# Interface substitutions in a nanobody against an Archaeoglobales phage protein

Target, a phage protein from Archaeoglobales: MSFEKILENKGTLVNLIQISKVDNQGYLEVQETVVQAKMIILPLKSEERQFWQEIGISKAEMKAYTDVDLKTGWQVEVDGKRYTIRAYENYGTYKKAILEAME

Starting nanobody, numbered sequentially from its first residue: QVQLVESGGGLVQAGGSLRLSCAASESISSINFMGWFRQAPGPEREFVATISGNGGDTYYRNSVKGRFTISRDNAKNTVYLQMNNMKPEDTAVYYCAAIKFLDFSTGSPKYYWGQGTQVTVSS

Every structure and every effect on binding described here is computed by a structure prediction model, not measured.

## CDR3 and the target's F51 helix

The first variant carries one substitution in the binder's CDR3 loop, D103T. Predicted binding is essentially unchanged, so the starting design remains the template. D103 only grazes the target's Y91, and T103 does the same. Swapping a charged side chain for a small, neutral one probably matters little here because neither makes a firm contact in this pose.

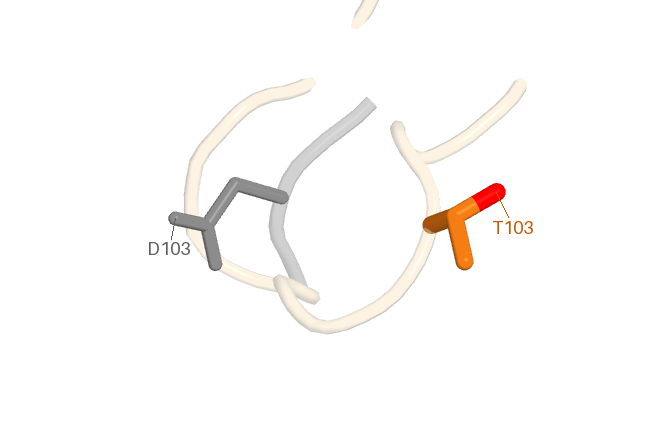
Close-up of D103T, with the old side chain gray, the new one orange and target residues blue in these views; no target residue is close enough to be drawn. These views use one predicted model apiece and draw its polar contacts as dashes; only those that persist from model to model count as bonds in the text.

The next variant carries I99L, also in CDR3. It ranks worse, and the template is kept. In the template, I99 sits against F51 and I55 on the target, a greasy contact between nonpolar side chains. The model does not place L99 reliably, so its contacts cannot be read. Leucine is just as nonpolar as isoleucine but branches differently, which suggests that shape matters at this spot as well as greasiness.

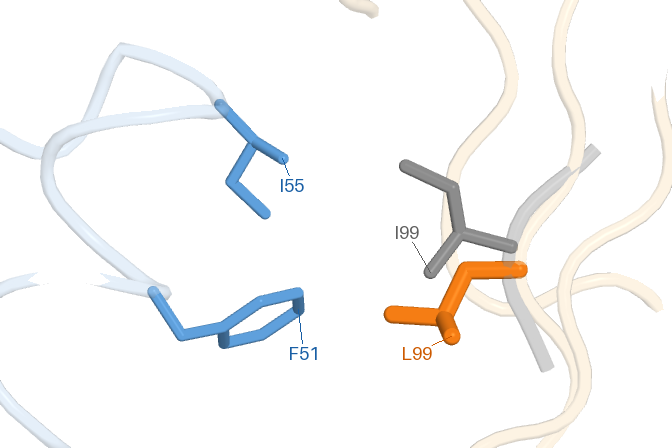
Close-up of I99L, the variant laid onto the earlier pose, with the target's F51 and I55.

The next variant combines F33D in CDR1 with I99E, T106Y and P109A in CDR3. Predicted affinity decreases, and the template stands. F33 covers the target's W52, I55, I57 and A87, while I99 and P109 both touch F51; T106 merely brushes E48 and K96. None of the four new side chains is placed with confidence. The likeliest problem is that D33 and E99 put negative charge against nonpolar target residues, though the four substitutions cannot be separated.

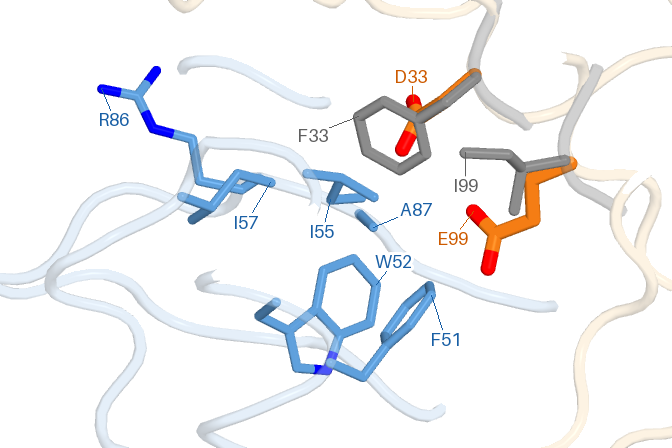
Close-up of F33D and I99E, the variant laid onto the earlier pose, with the target's F51, W52, I55, I57, R86 and A87.

## CDR3 positions 101 and 104

The next variant carries F101L in CDR3. It ranks better than the template and replaces it. L101 keeps the contacts F101 had, against the target's F51 and W52, so a smaller nonpolar side chain appears to be enough here. Changes elsewhere are mixed. In CDR2, D57 gains a hydrogen bond and packing with the target's T72, and Y59 gains a hydrogen bond to the backbone of R86, while F33 loses its contacts with I57 and A87.

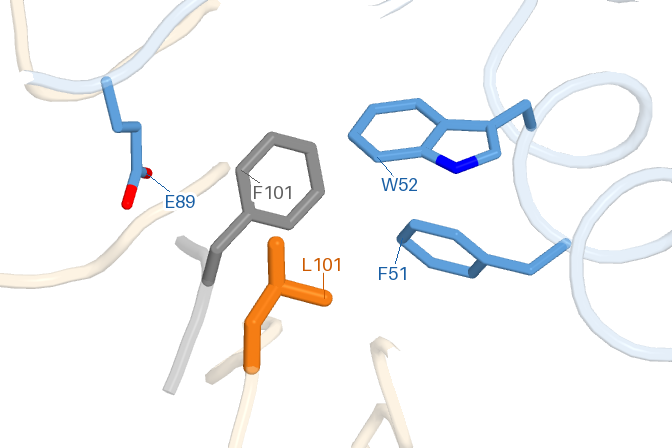
Close-up of F101L, with the target's F51, W52 and E89.

The next variant combines N32R in CDR1 with F104Y, S105M and P109F in CDR3. By the model it is much less likely to bind, and the F101L design remains the template. There, N32 hydrogen-bonds to the target's E89, F104 rests on K96, P109 touches F51, and S105 makes only passing contact with E48, K63, Y65 and K96. All four replacements lack a reliable predicted position, so the contacts do not show which of them does the damage.

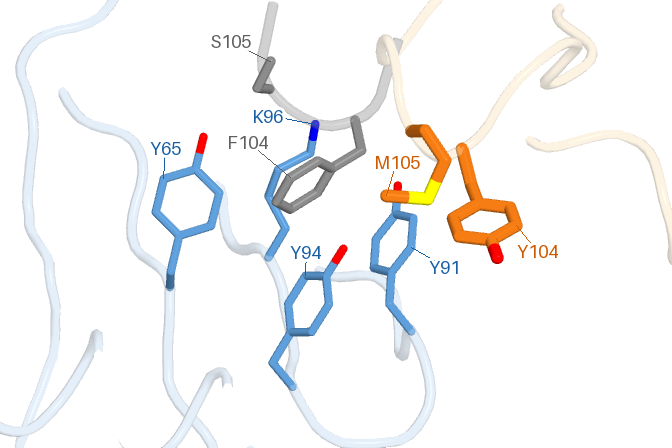
Close-up of F104Y and S105M, the variant laid onto the earlier pose, with the target's Y65, Y91, Y94 and K96.

The next variant combines S52A in CDR2 with F104I, T106R and S108T in CDR3. Predicted binding is improved, and all four substitutions enter the new template. The clearest change is at position 104: F104 rests on K96 alone, whereas I104 packs against W52, A87, Y88, E89, K96, A97 and I98, and its backbone hydrogen-bonds to E89. Positions 52 and 108 have no steady target contact before or after, and position 106 only skims E48 either way.

S105 also gains a hydrogen bond to K96, and F33 regains I57, while N32 loses its bond to E89 and D57 its contacts with T72. A compact nonpolar side chain seems to suit this pocket, but the four changes arrive together and the gain cannot be assigned to I104 alone.

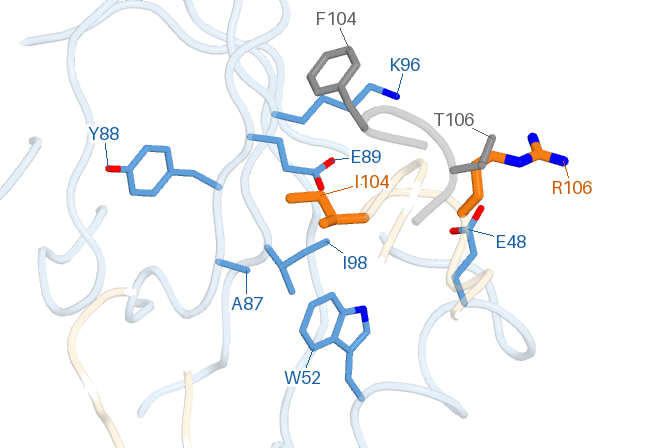
Close-up of F104I and T106R, the old binder laid onto the new pose, with the target's E48, W52, A87, Y88, E89, K96 and I98.

The next variant combines K100I, I104T, T108N and P109A, all in CDR3. It ranks far worse, so the template does not change. Positions 100 and 108 have no steady target contact with either residue, and A109 still touches F51 as P109 does. At 104, though, the broad packing of isoleucine gives way to a single hydrogen bond between T104 and K96. The salt bridge between the binder's D103 and K96 is lost too, as are F47's contact with E54 and T50's packing on I55. Threonine is more polar than isoleucine, which plausibly costs nonpolar contact, but this variant does not isolate it.

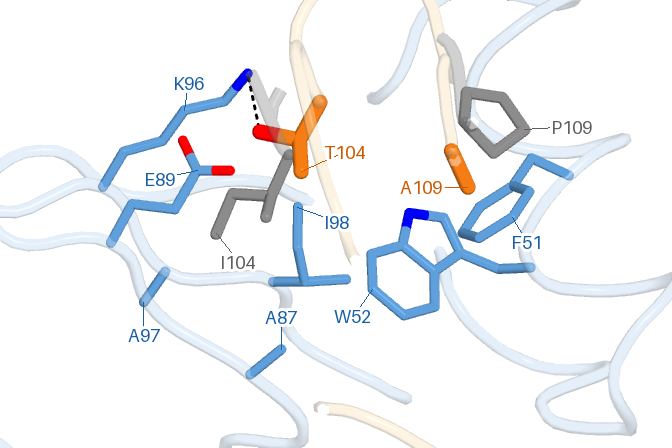
Close-up of I104T and P109A, with the target's F51, W52, A87, E89, K96, A97 and I98.

The next variant carries L101F, which restores the starting residue at that position. Predicted affinity falls sharply, and L101 stays in the template. F101 still packs on F51 and W52 and even adds E89, so a count of its own neighbors would mislead. Elsewhere, I104 lets go of A97 and S105 no longer packs on K96, although N32 gains a hydrogen bond to E89 and the backbone of I104 gains one to Y91. The larger aromatic ring may crowd the neighboring loop.

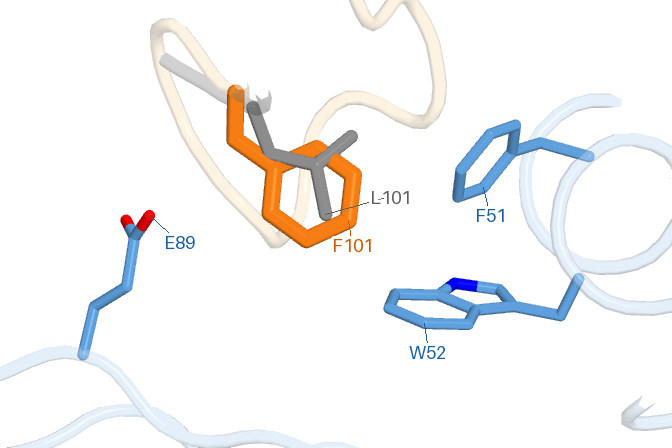
Close-up of L101F, with the target's F51, W52 and E89.

## Aromatic positions 111 and 33

The next variant carries Y111D in CDR3. By the model it is far less likely to bind, and the template is retained. Y111 packs on the target's F51, while D111 has no reliable predicted position. A short, charged side chain is a poor substitute for an aromatic one beside a phenylalanine, which is the probable reason.

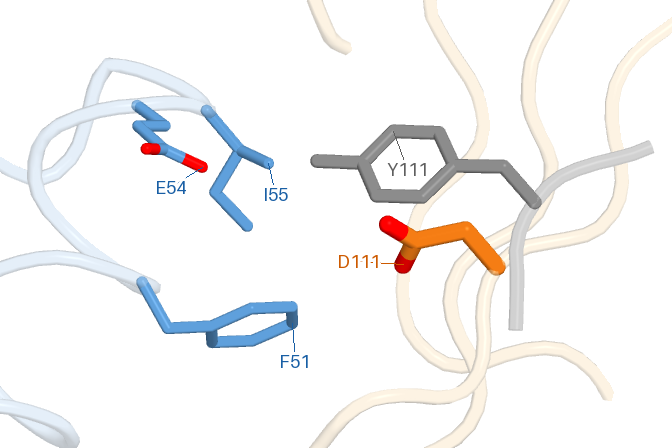
Close-up of Y111D, with the target's F51, E54 and I55.

The next variant carries F33A in CDR1. Predicted binding is greatly reduced; the template keeps F33. That ring packs on W52, I55 and I57 of the target, and the model gives no dependable placement for A33. Alanine is nonpolar but small, so it probably leaves much of this surface uncovered.

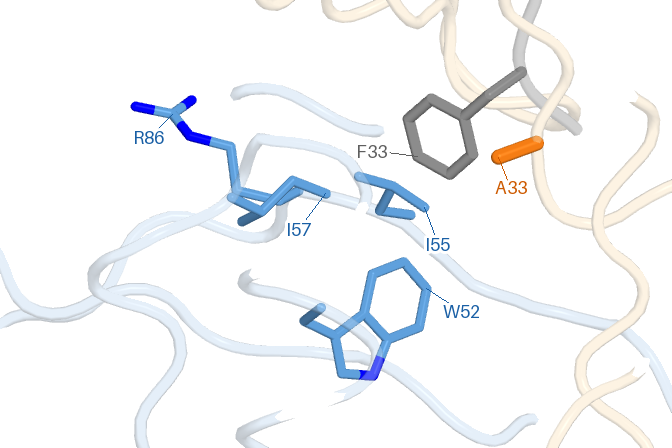
Close-up of F33A, with the target's W52, I55, I57 and R86.

The next variant carries F33L at the same position. It too ranks far worse, and the template is unchanged. L33 would face the same W52, I55 and I57, yet it is not placed reliably either. Since leucine is nonpolar and fairly large, the result suggests that this site favors an aromatic ring rather than greasiness alone.

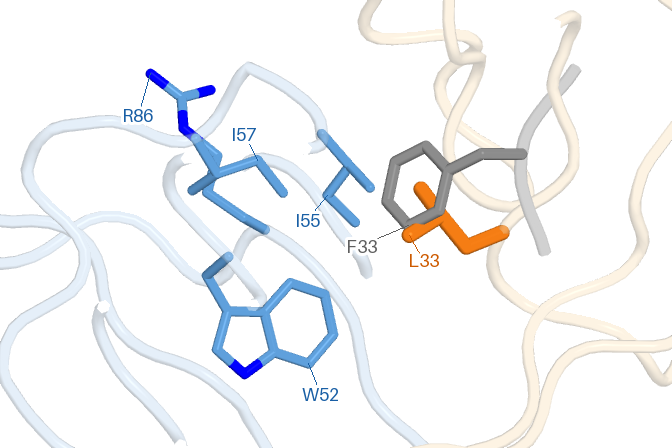
Close-up of F33L, with the target's W52, I55, I57 and R86.

## D57 with the target's R86, and P109 with F51

The next variant carries D57S in CDR2. Predicted affinity drops by a large margin, and D57 is kept. In the template, D57 forms a salt bridge with the target's R86; S57 offers a hydrogen bond instead. Y59 gains a hydrogen bond to R86, but F47 loses E54 and the backbone of I104 loses its bond to E89. Losing the negative charge opposite a positively charged arginine is the likely cost.

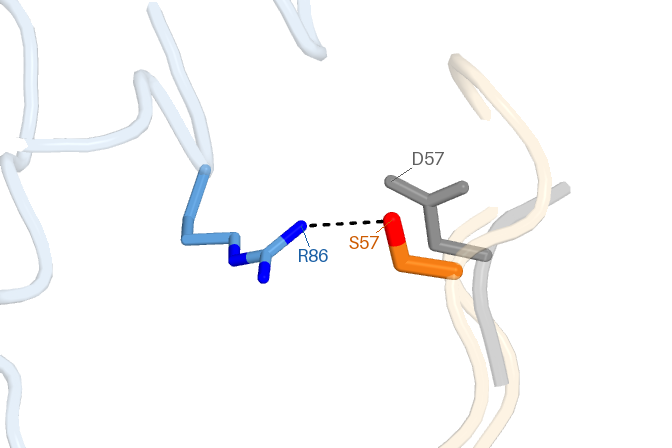
Close-up of D57S, with the target's R86.

The next variant carries P109I in CDR3. The model ranks it far worse, leaving the template in place. Both P109 and I109 touch F51, so the direct contact survives. The losses lie elsewhere: F47 gives up E54, and I104 gives up K96 and A97. The bulkier isoleucine may displace the loop around it.

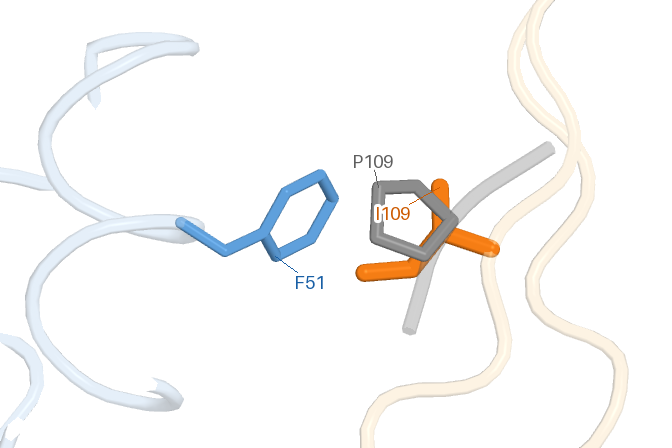
Close-up of P109I, with the target's F51.

## Combined changes across the CDR loops

The next variant combines F33Q in CDR1 with I104N, S105K and Y111V in CDR3. Predicted binding is much weaker, and the template holds. The whole pose shifts. Q33 trades its ring contacts for a hydrogen bond to the backbone of R86, N104 merely brushes Y65 and K96, and K105 loses the hydrogen bond and packing that S105 has with K96. V111 still touches F51. Polar side chains at 33 and 104 are poorly matched to nonpolar surroundings, and K105 brings positive charge near the target's lysine, but the shares of blame are unknown.

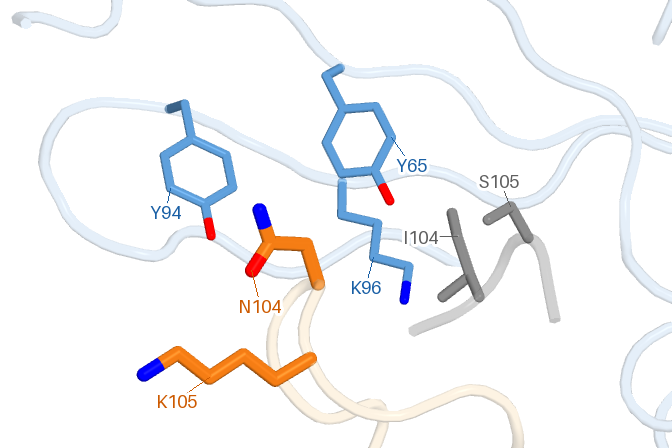
Close-up of I104N and S105K, the old binder laid onto the new pose, with the target's Y65, Y94 and K96.

The next variant combines T50I and N54Y in CDR2 with L102G and S105Y in CDR3. It is far less likely to bind, by the model, and is not carried forward. The pose moves again. I50 still packs on I55 but cannot make the side-chain hydrogen bond that T50 makes to that residue's backbone. Y54 packs on the target's N90, the backbone of G102 bonds to Y91, and Y105 leaves K96 for M1 and I6. Meanwhile F33 swaps I55 and I57 for F51. New contacts evidently do not make up for the old arrangement, and no single substitution can be blamed.

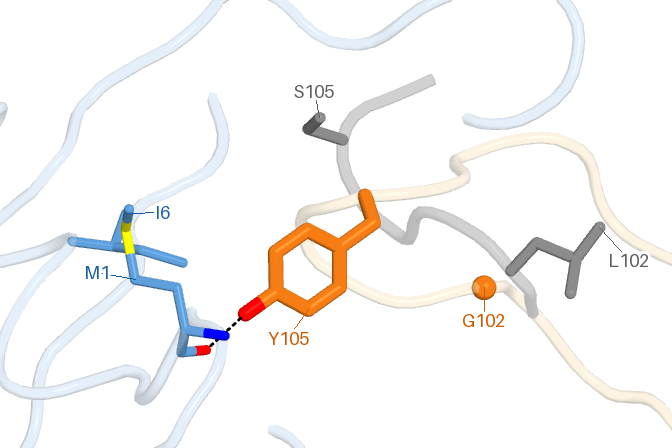
Close-up of S105Y and L102G, the old binder laid onto the new pose, with the target's M1 and I6.

The next variant carries D57N in CDR2. Its predicted affinity is far lower, so D57 remains in the template. Asparagine is close to aspartate in size but neutral; the salt bridge to R86 disappears, and N57 only grazes T72, G73 and R86. N32 gains a hydrogen bond to E89, while I104 loses A87 and its backbone bond to E89. As with serine, the missing charge is the simplest explanation.

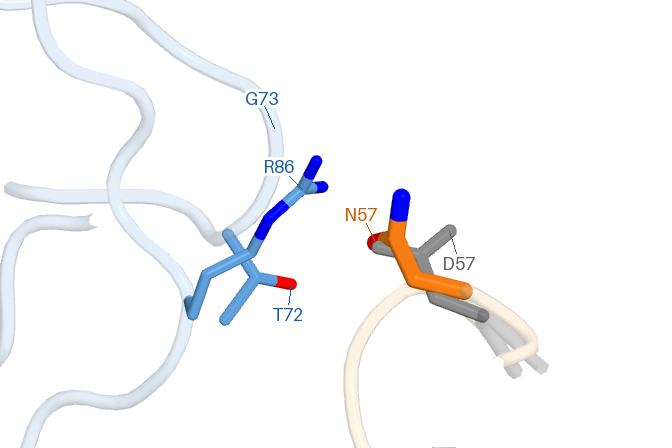
Close-up of D57N, with the target's T72, G73 and R86.

The next variant combines N54G in CDR2 with D103S, I104E and Y111H in CDR3. It ranks far below the template, which is retained. The pose shifts once more. S103 packs on Y91 in place of D103's salt bridge with K96, and E104 abandons the broad contact of I104 for a light touch on Y91. H111 still packs on F51, and position 54 makes only light contact before and after. A charged side chain in the nonpolar setting of 104 is a likely contributor, though not an isolated one.

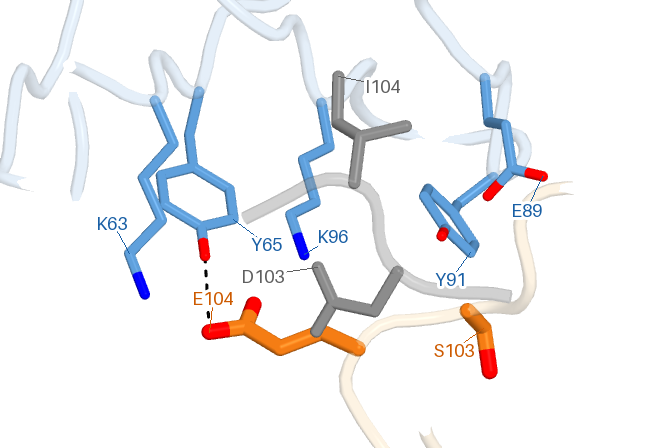
Close-up of I104E and D103S, the old binder laid onto the new pose, with the target's K63, Y65, E89, Y91 and K96.

The next variant carries P109A in CDR3. It ranks better and becomes the template. A109 touches F51, just as P109 does, so the listed contacts do not explain the gain. Alanine's small size may simply be easier to accommodate here than a bulkier side chain.

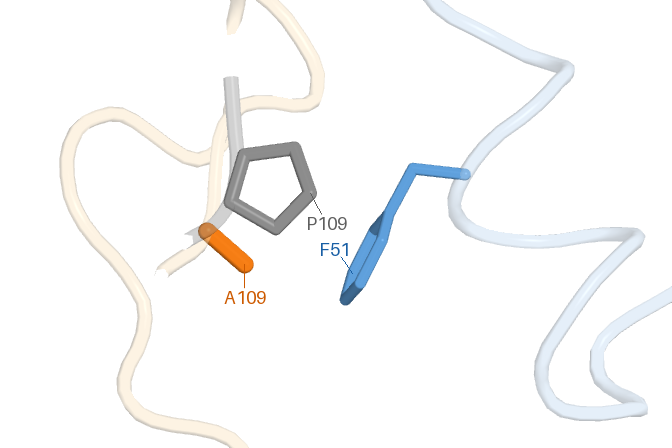
Close-up of P109A, with the target's F51.

## The best design and what this target wants

The best design overall is this last one, which carries S52A, F101L, F104I, T106R, S108T and P109A. Its predicted binding is far better than that of the starting nanobody: QVQLVESGGGLVQAGGSLRLSCAASESISSINFMGWFRQAPGPEREFVATIAGNGGDTYYRNSVKGRFTISRDNAKNTVYLQMNNMKPEDTAVYYCAAIKLLDISRGTAKYYWGQGTQVTVSS

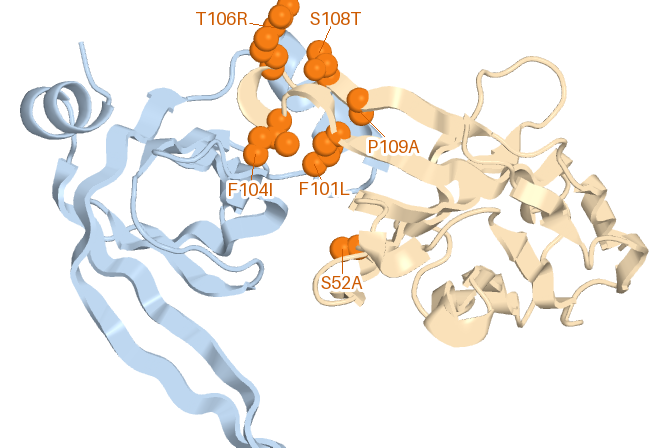
The whole final complex, with the target pale blue, the binder pale orange and the side chains that differ from the start shown as orange spheres.

The predictions favor a nonpolar core joined to a few well-placed polar contacts. F33 is the firmest requirement: alanine and leucine each fail alone, which points to an aromatic ring over the target's W52, I55 and I57. Around F51, the model prefers isoleucine to leucine at 99, leucine to phenylalanine at 101, and alanine to proline or isoleucine at 109. Y111 should not become aspartate; valine and histidine there appear only in poorly ranked combinations, so they remain unresolved.

At 104, isoleucine has the broadest packing, across W52 and the stretches 87–89 and 96–98 of the target. Threonine, asparagine and glutamate all accompany large predicted losses, but always alongside other changes.

Charge matters most clearly at D57, where both serine and asparagine weaken predicted binding to a surface containing R86. In the final model D103 pairs with K96 but also lies near the like-charged E89, so its net value is uncertain; threonine made no difference there in the original design. T50 and S105 supply hydrogen bonds to the backbone of I55 and to K96, worth preserving even though they were changed only in combinations. F47 and Y59 also line the interface but were never substituted.

The predictions therefore advise against charge in the nonpolar core, against extra bulk at 101 and 109, and against judging a substitution by its own contacts alone: several variants keep or gain contacts at the changed position and still rank far worse.